Mutating a minibinder against a Lachnospiraceae phosphoesterase

The target is a phosphoesterase from unclassified Lachnospiraceae.

Target sequence: MKALIVSDTHGYDKNFYEVIEKVGPVDMVIHAGDLSGSERDFRRELNCALMMVTGNNDWGSMLKQEELFEFDGHTILLTHGHRDGVYYGTDRLIYKASEKGADIVIYGHTHVPAIEYDEELGIWAVNPGSLSLPRQNGHQASYLIMETDASSEVHFTVNYL

Starting binder, 63 residues: MEKVTLSEAKAAVREVGRRERLTVRARNGQLIVEVSANGKLRRVYAVDLSANRRSRRVRLVLR

Every structure and outcome here is computed, with no laboratory measurement behind it.

Problem: The binder's Thr23 hydrogen-bonds to target Thr157, and its Arg27 forms salt bridges with target Asp149 and Glu153. Is predicted binding lost with T23N+R27Y?

Solution: Yes, it declines. Asn23 hydrogen-bonds to target His155 and Thr157, but Tyr27 finds no lasting partner. Losing the positive charge beside those acids probably contributes.

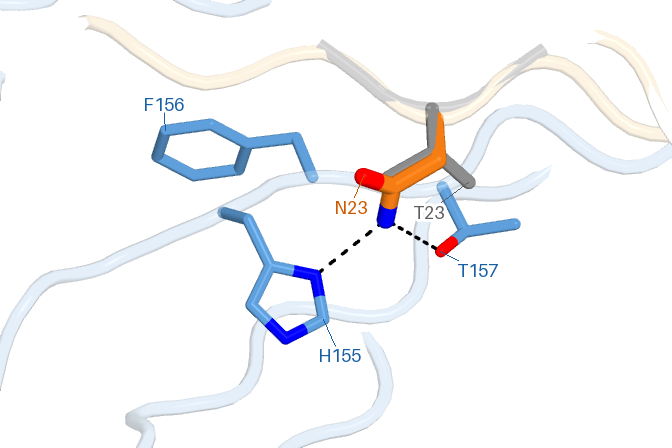
T23N beside target His155 and Thr157, with the old side chain gray, the new one orange and target residues blue. Here and below, any dashes link polar atoms that lie close in one sampled model; a bond that most other predictions lack is treated as absent in the text.

Problem: Binder Leu31 rests on target Trp124, while Arg57 pairs with target Asp91, Glu116 and Asp118. Is L31F+R57K a predicted help, a hindrance or neither?

Solution: A hindrance. Phe31 adds contact with target Tyr117, but Lys57 loses the Asp118 salt bridge and the packing against Ile94. Lysine may span this acidic cluster less well than arginine's broad tip.

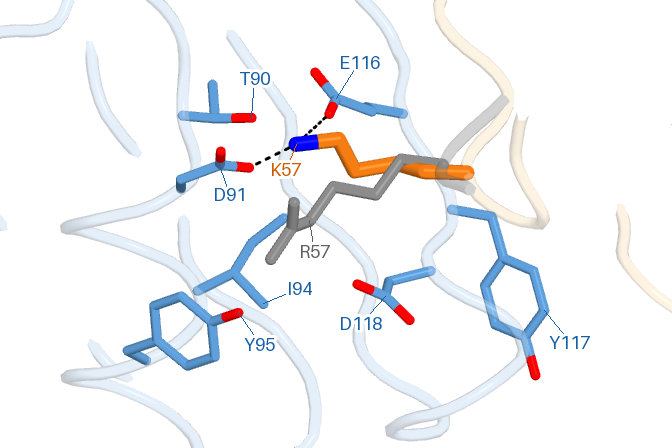
R57K among target Asp91, Ile94, Glu116 and Asp118.

Problem: Binder Arg18 touches target Gln140, while the backbones of Leu22 and Arg63 hydrogen-bond to target Val158 and Tyr160, respectively. Does R18Y+L22E+R63D improve modelled binding, or is it a liability?

Solution: It is a serious liability. Tyr18 still touches Gln140, and Glu22 and Asp63 gain hydrogen bonds to target Tyr160 and Asn137. However, binder Arg21 loses its bond to target Asn159, and Arg27 its bridge to Glu153. The added acids may suit this acidic target poorly.

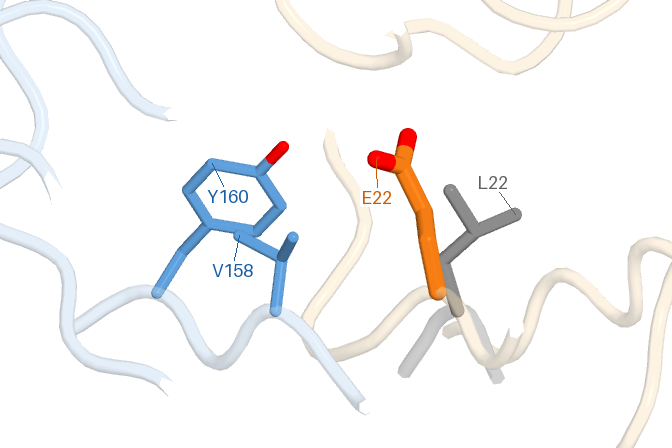
L22E beside target Val158 and Tyr160.

Problem: In the binder's first strand, Leu22 and Val24 pair through their backbones with target Val158 and Phe156, and Val24 lies against target Ile115 and Trp124. With L22F+V24S, is predicted binding tightened or loosened?

Solution: Greatly loosened, with no reliable placement on the target. Small, polar serine would cover that hydrophobic patch poorly, though Phe22 may share the blame.

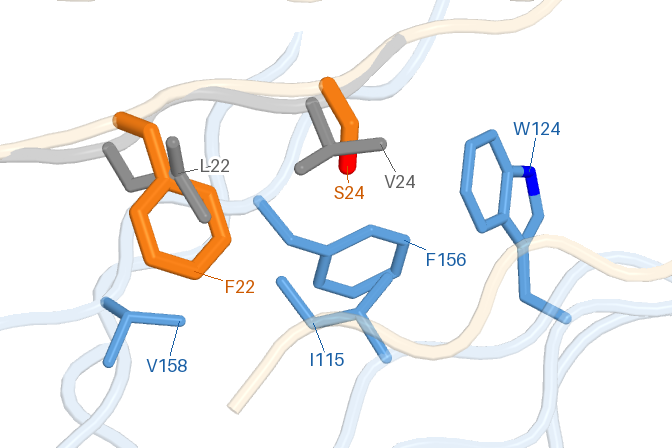
V24S and L22F near target Ile115, Trp124, Phe156 and Val158.

Problem: Binder Arg21 hydrogen-bonds to target Asn159 and sits near the like-charged target Lys22, while binder Leu22 pairs with target Val158. Is R21K+L22K expected to be a stronger binder?

Solution: No, a weaker one. The backbone pairing survives, but Lys21 loses the hydrogen bond while staying positive. A charge at binder position 22 may also fit poorly beside the target's valine.

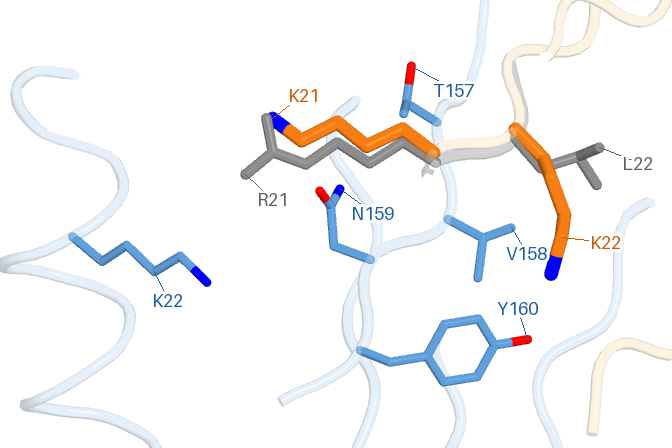
R21K and L22K near target Lys22, Val158 and Asn159.

Problem: Binder Arg25 leans on target His155, and Arg59 forms a salt bridge with target Glu116. Which way does R25P+R59A shift predicted affinity?

Solution: Sharply downward, and the docking becomes uncertain. Proline lacks a backbone NH and tends to disrupt strands, while alanine cannot form the salt bridge. Either could be responsible.

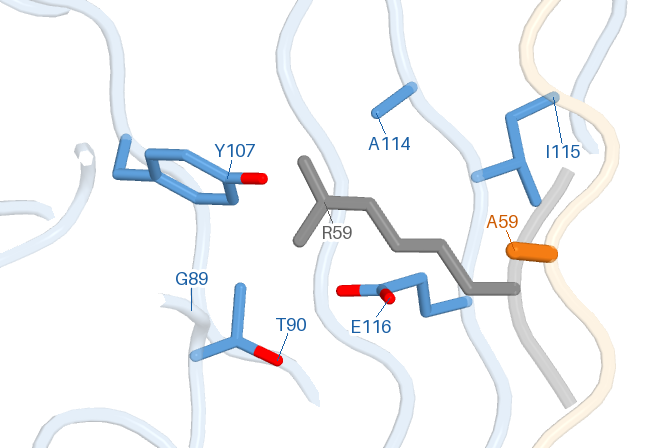
R59A near target Ala114, Ile115 and Glu116.

Problem: Binder Leu22 and Val24 pair with the target's strand, Val24 covers target Ile115 and Trp124, and Arg63 bonds through its backbone to target Tyr160. Is predicted binding lost with L22W+V24W+R63V?

Solution: Yes, it falls steeply, and no convincing complex forms. The tryptophans are probably too bulky to let the strands meet.

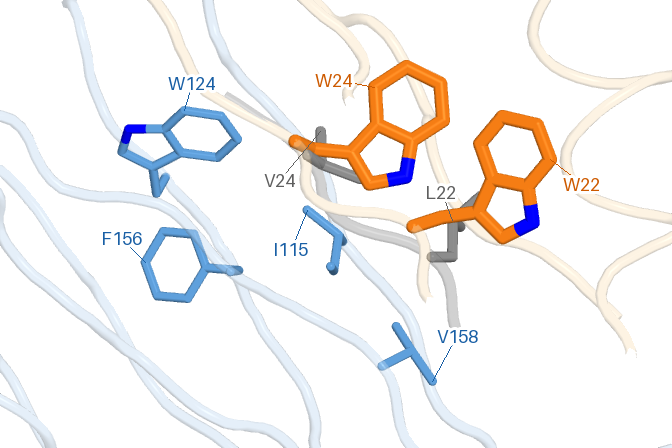
V24W and L22W near target Ile115, Trp124 and Val158.

Problem: In the binder's fourth strand, Arg57 engages target Asp91, Glu116 and Asp118, and Val58 pairs with the backbone of target Tyr117. What is the computed verdict on R57Y+V58I: help, hindrance or neither?

Solution: A hindrance. Ile58 keeps the pairing, but Tyr57 offers a hydrogen bond to Asp91 in place of the salt bridges, probably a poor exchange.

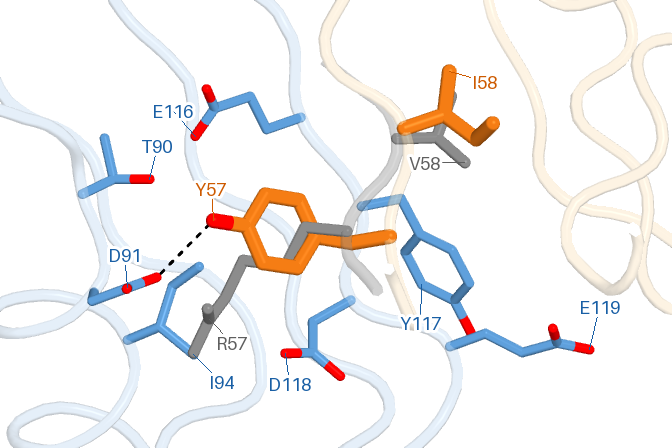
R57Y and V58I near target Asp91, Tyr117 and Asp118.

Problem: Binder Leu22 adjoins target Val158, and Val24 sits on target Ile115 and Trp124. Does L22M+V24N improve predicted binding, or is it a liability?

Solution: It is a major liability, leaving no trustworthy binding arrangement. Asparagine, like serine, would put a polar group on a hydrophobic surface, although position 22 again changes with it.

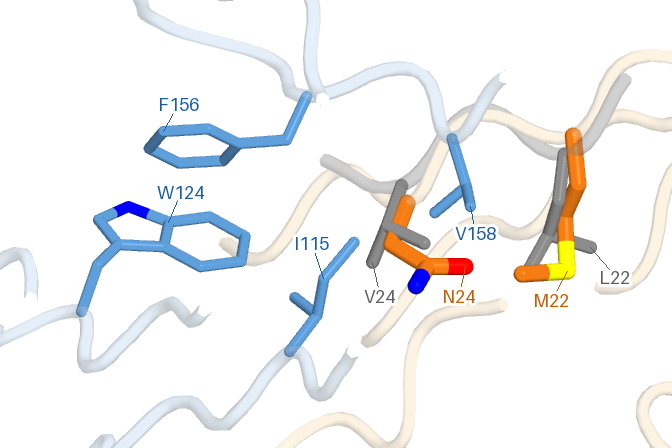
V24N and L22M laid onto the earlier design's pose, near target Ile115, Trp124 and Val158.

Problem: Binder Val24 contacts target Ile115 and Trp124, and Arg59 bridges to target Glu116. With V24M+R59K, is modelled binding tightened or loosened?

Solution: Loosened. Met24 preserves the hydrophobic contacts, but Lys59 touches Glu116 without a salt bridge. Binder Arg57 also loses Glu116, and Arg27 loses target Asp149, so weaker charge pairing is a plausible cause.

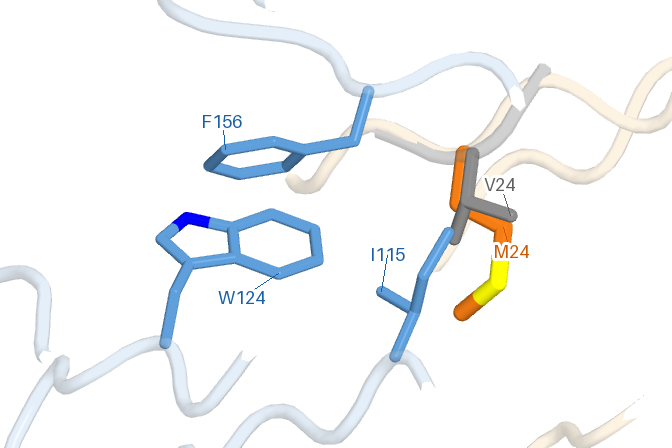
V24M beside target Ile115, Trp124 and Phe156.

Problem: Binder Arg18 lies in a loop against target Gln140, and Leu60 pairs with the backbone of target Ile115. Is R18A+L60F predicted to bind more strongly?

Solution: Yes, and it becomes the best design so far. Both contacts persist, and binder Leu31 now meets target Tyr117, while Arg63 loses its bond to target Tyr160. These small shifts do not clearly explain the gain.

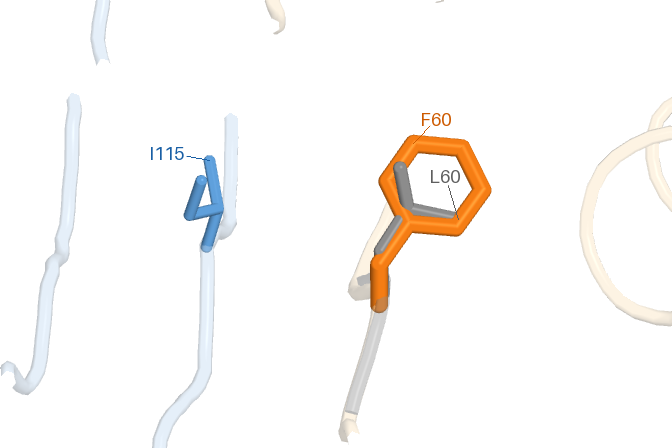
L60F beside target Ile115.

Problem: Binder Arg56 now pairs with the backbone of target Glu119 and touches Glu120, while Val58 pairs with target Tyr117. In which direction does R56Q+V58L move predicted affinity?

Solution: Downward. Both backbone pairings disappear, and the new residues merely graze the target. Leucine favors strands less than valine or isoleucine, which both kept the Tyr117 pairing, and glutamine removes a charge near acids.

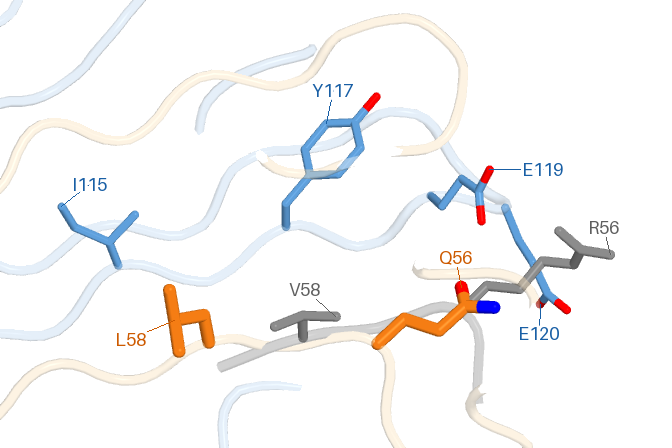
R56Q and V58L near target Ile115, Tyr117, Glu119 and Glu120.

Problem: Binder Leu31 touches target Tyr117, and Arg57 bridges to target Asp91 and Asp118. Is predicted binding lost with L31W+R57D?

Solution: Yes, severely, and the candidate has no dependable docked position. Aspartate would face repulsion from the acidic cluster, and tryptophan may add crowding.

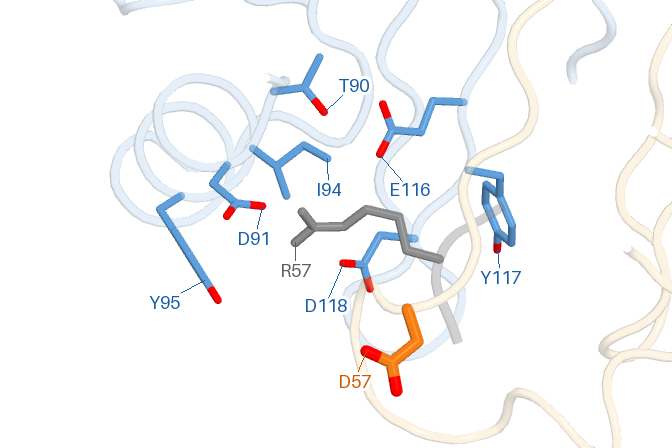
R57D laid onto the earlier design's pose, among target Asp91, Glu116 and Asp118.

Problem: Binder Ala18 touches target Gln140, and Arg21 lies on target Thr157 and hydrogen-bonds to Asn159. Is A18Y+R21Q expected to help binding, hinder it or neither?

Solution: It helps, and both mutations are carried forward. Tyr18 hydrogen-bonds to the backbone of target Asn137 and spreads over Gly138, Gln140 and Tyr160, while Gln21 retains only Thr157. The ring's wider coverage may matter, though Tyr18 also appeared in a much poorer candidate, alongside L22E+R63D.

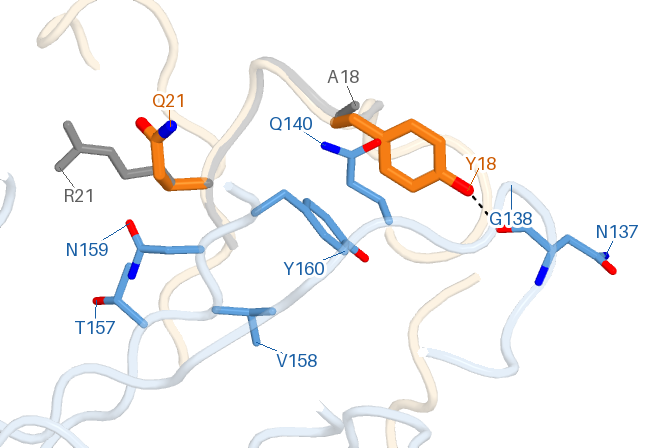
A18Y and R21Q near target Asn137, Gln140, Thr157 and Tyr160.

Problem: Binder Arg25 touches target His155, Asn52 has no steady partner, and Leu62 rests on target Pro113, Val158 and Tyr160. Does R25Y+N52L+L62M improve computed binding, or is it a liability?

Solution: It improves binding in the model and becomes the best design so far. Tyr25 stays on His155, Leu52 remains without a partner, and Met62 trades Tyr160 for target Ile115. Flexible methionine may fit this hydrophobic surface better, but no mutation can be credited separately.

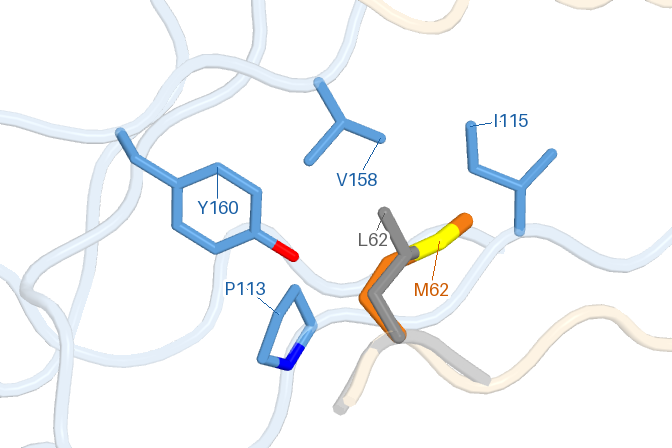
L62M among target Pro113, Ile115, Val158 and Tyr160.

Problem: Binder Arg27 bridges to target Glu153, and Leu31 lies against target Tyr117 and Trp124. With R27F+L31E, is predicted binding tightened or loosened?

Solution: Much loosened, with no credible fit to the target. The pair removes a salt bridge and puts a charge against aromatic rings, both probably costly.

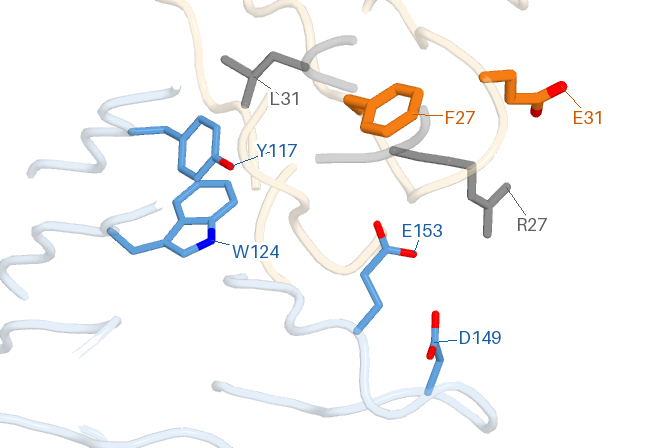
L31E and R27F laid onto the earlier design's pose, near target Tyr117, Trp124 and Glu153.

Problem: Binder Gln21 touches target Thr157, Leu22 sits against target Val158, and Arg59 bridges to target Glu116. Is Q21N+L22E+R59Q a stronger binder in the model?

Solution: No, it is predicted to be far weaker. Asn21 gains hydrogen bonds to target Val158 and Asn159, but Glu22 gives up the packing on Val158 and Gln59 has no salt bridge. Those losses apparently outweigh the new bonds.

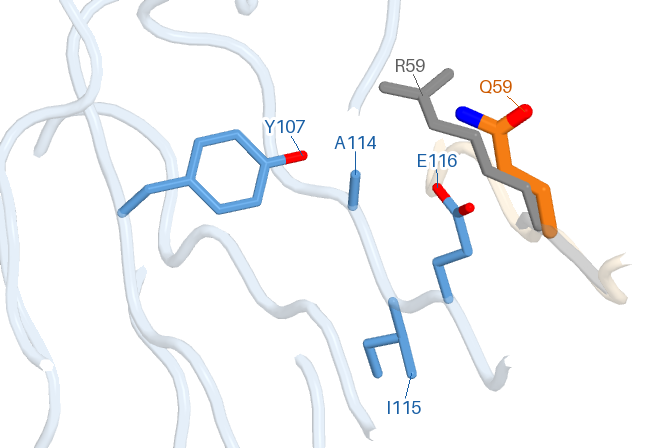
R59Q near target Ala114, Ile115 and Glu116.

Problem: Binder Ala26 faces target Tyr117 and Trp124, while Gln30 makes no lasting target contact. Which way does A26V+Q30Y shift expected affinity?

Solution: Upward, and both mutations are kept. Val26 meets the same rings, and Tyr30 still has no steady partner. Valine may fill the space better and stabilize the strand, though its effect is not isolated.

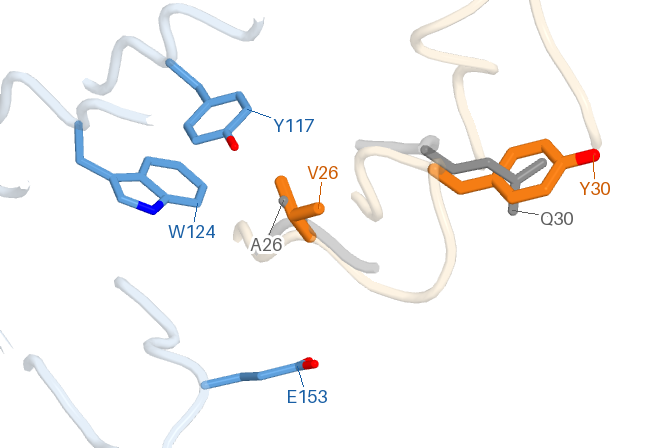
A26V and Q30Y near target Tyr117, Trp124 and Glu153.

That candidate is the best overall, with a confidently modelled interface and predicted binding far better than at the start. It carries R18Y+R21Q+R25Y+A26V+Q30Y+N52L+L60F+L62M.

Final sequence: MEKVTLSEAKAAVREVGYREQLTVYVRNGYLIVEVSANGKLRRVYAVDLSALRRSRRVRFVMR

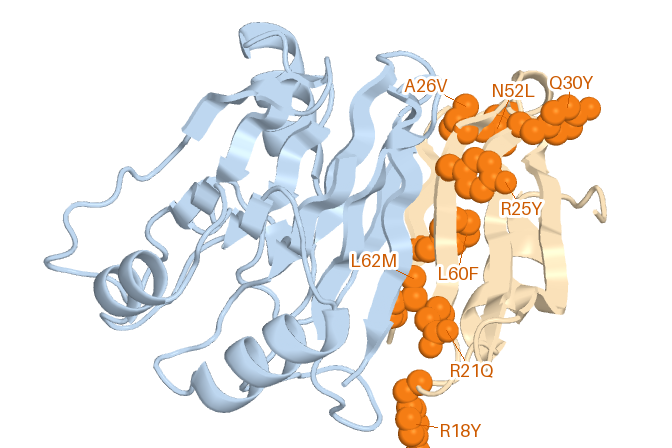
The final complex, with the target pale blue, the binder pale orange and side chains that differ from the start as orange spheres.

The predictions favor a binder that pairs its backbone with the target along two stretches: binder positions 22 and 24 with target Val158 and Phe156, and binder positions 56, 58, 60 and 62 with target Glu119, Tyr117, Ile115 and Pro113. Modest hydrophobic side chains suit the surface between them, with Leu22, Val24, Val26, Leu31 and Met62 covering target Pro113, Ile115, Tyr117, Trp124 and Val158.

They also favor arginine facing the target's acids: binder position 57 at Asp91 and Asp118, 59 at Glu116, and 27 near Asp149 and Glu153. Binder Tyr18, Tyr25 and Phe60 belong to improved designs, though each arrived with other mutations.

The grouped results argue against polar or very bulky residues at binder position 24, charges at 22 or 31, proline in the first strand, and replacing those arginines, even with lysine at 57 or 59.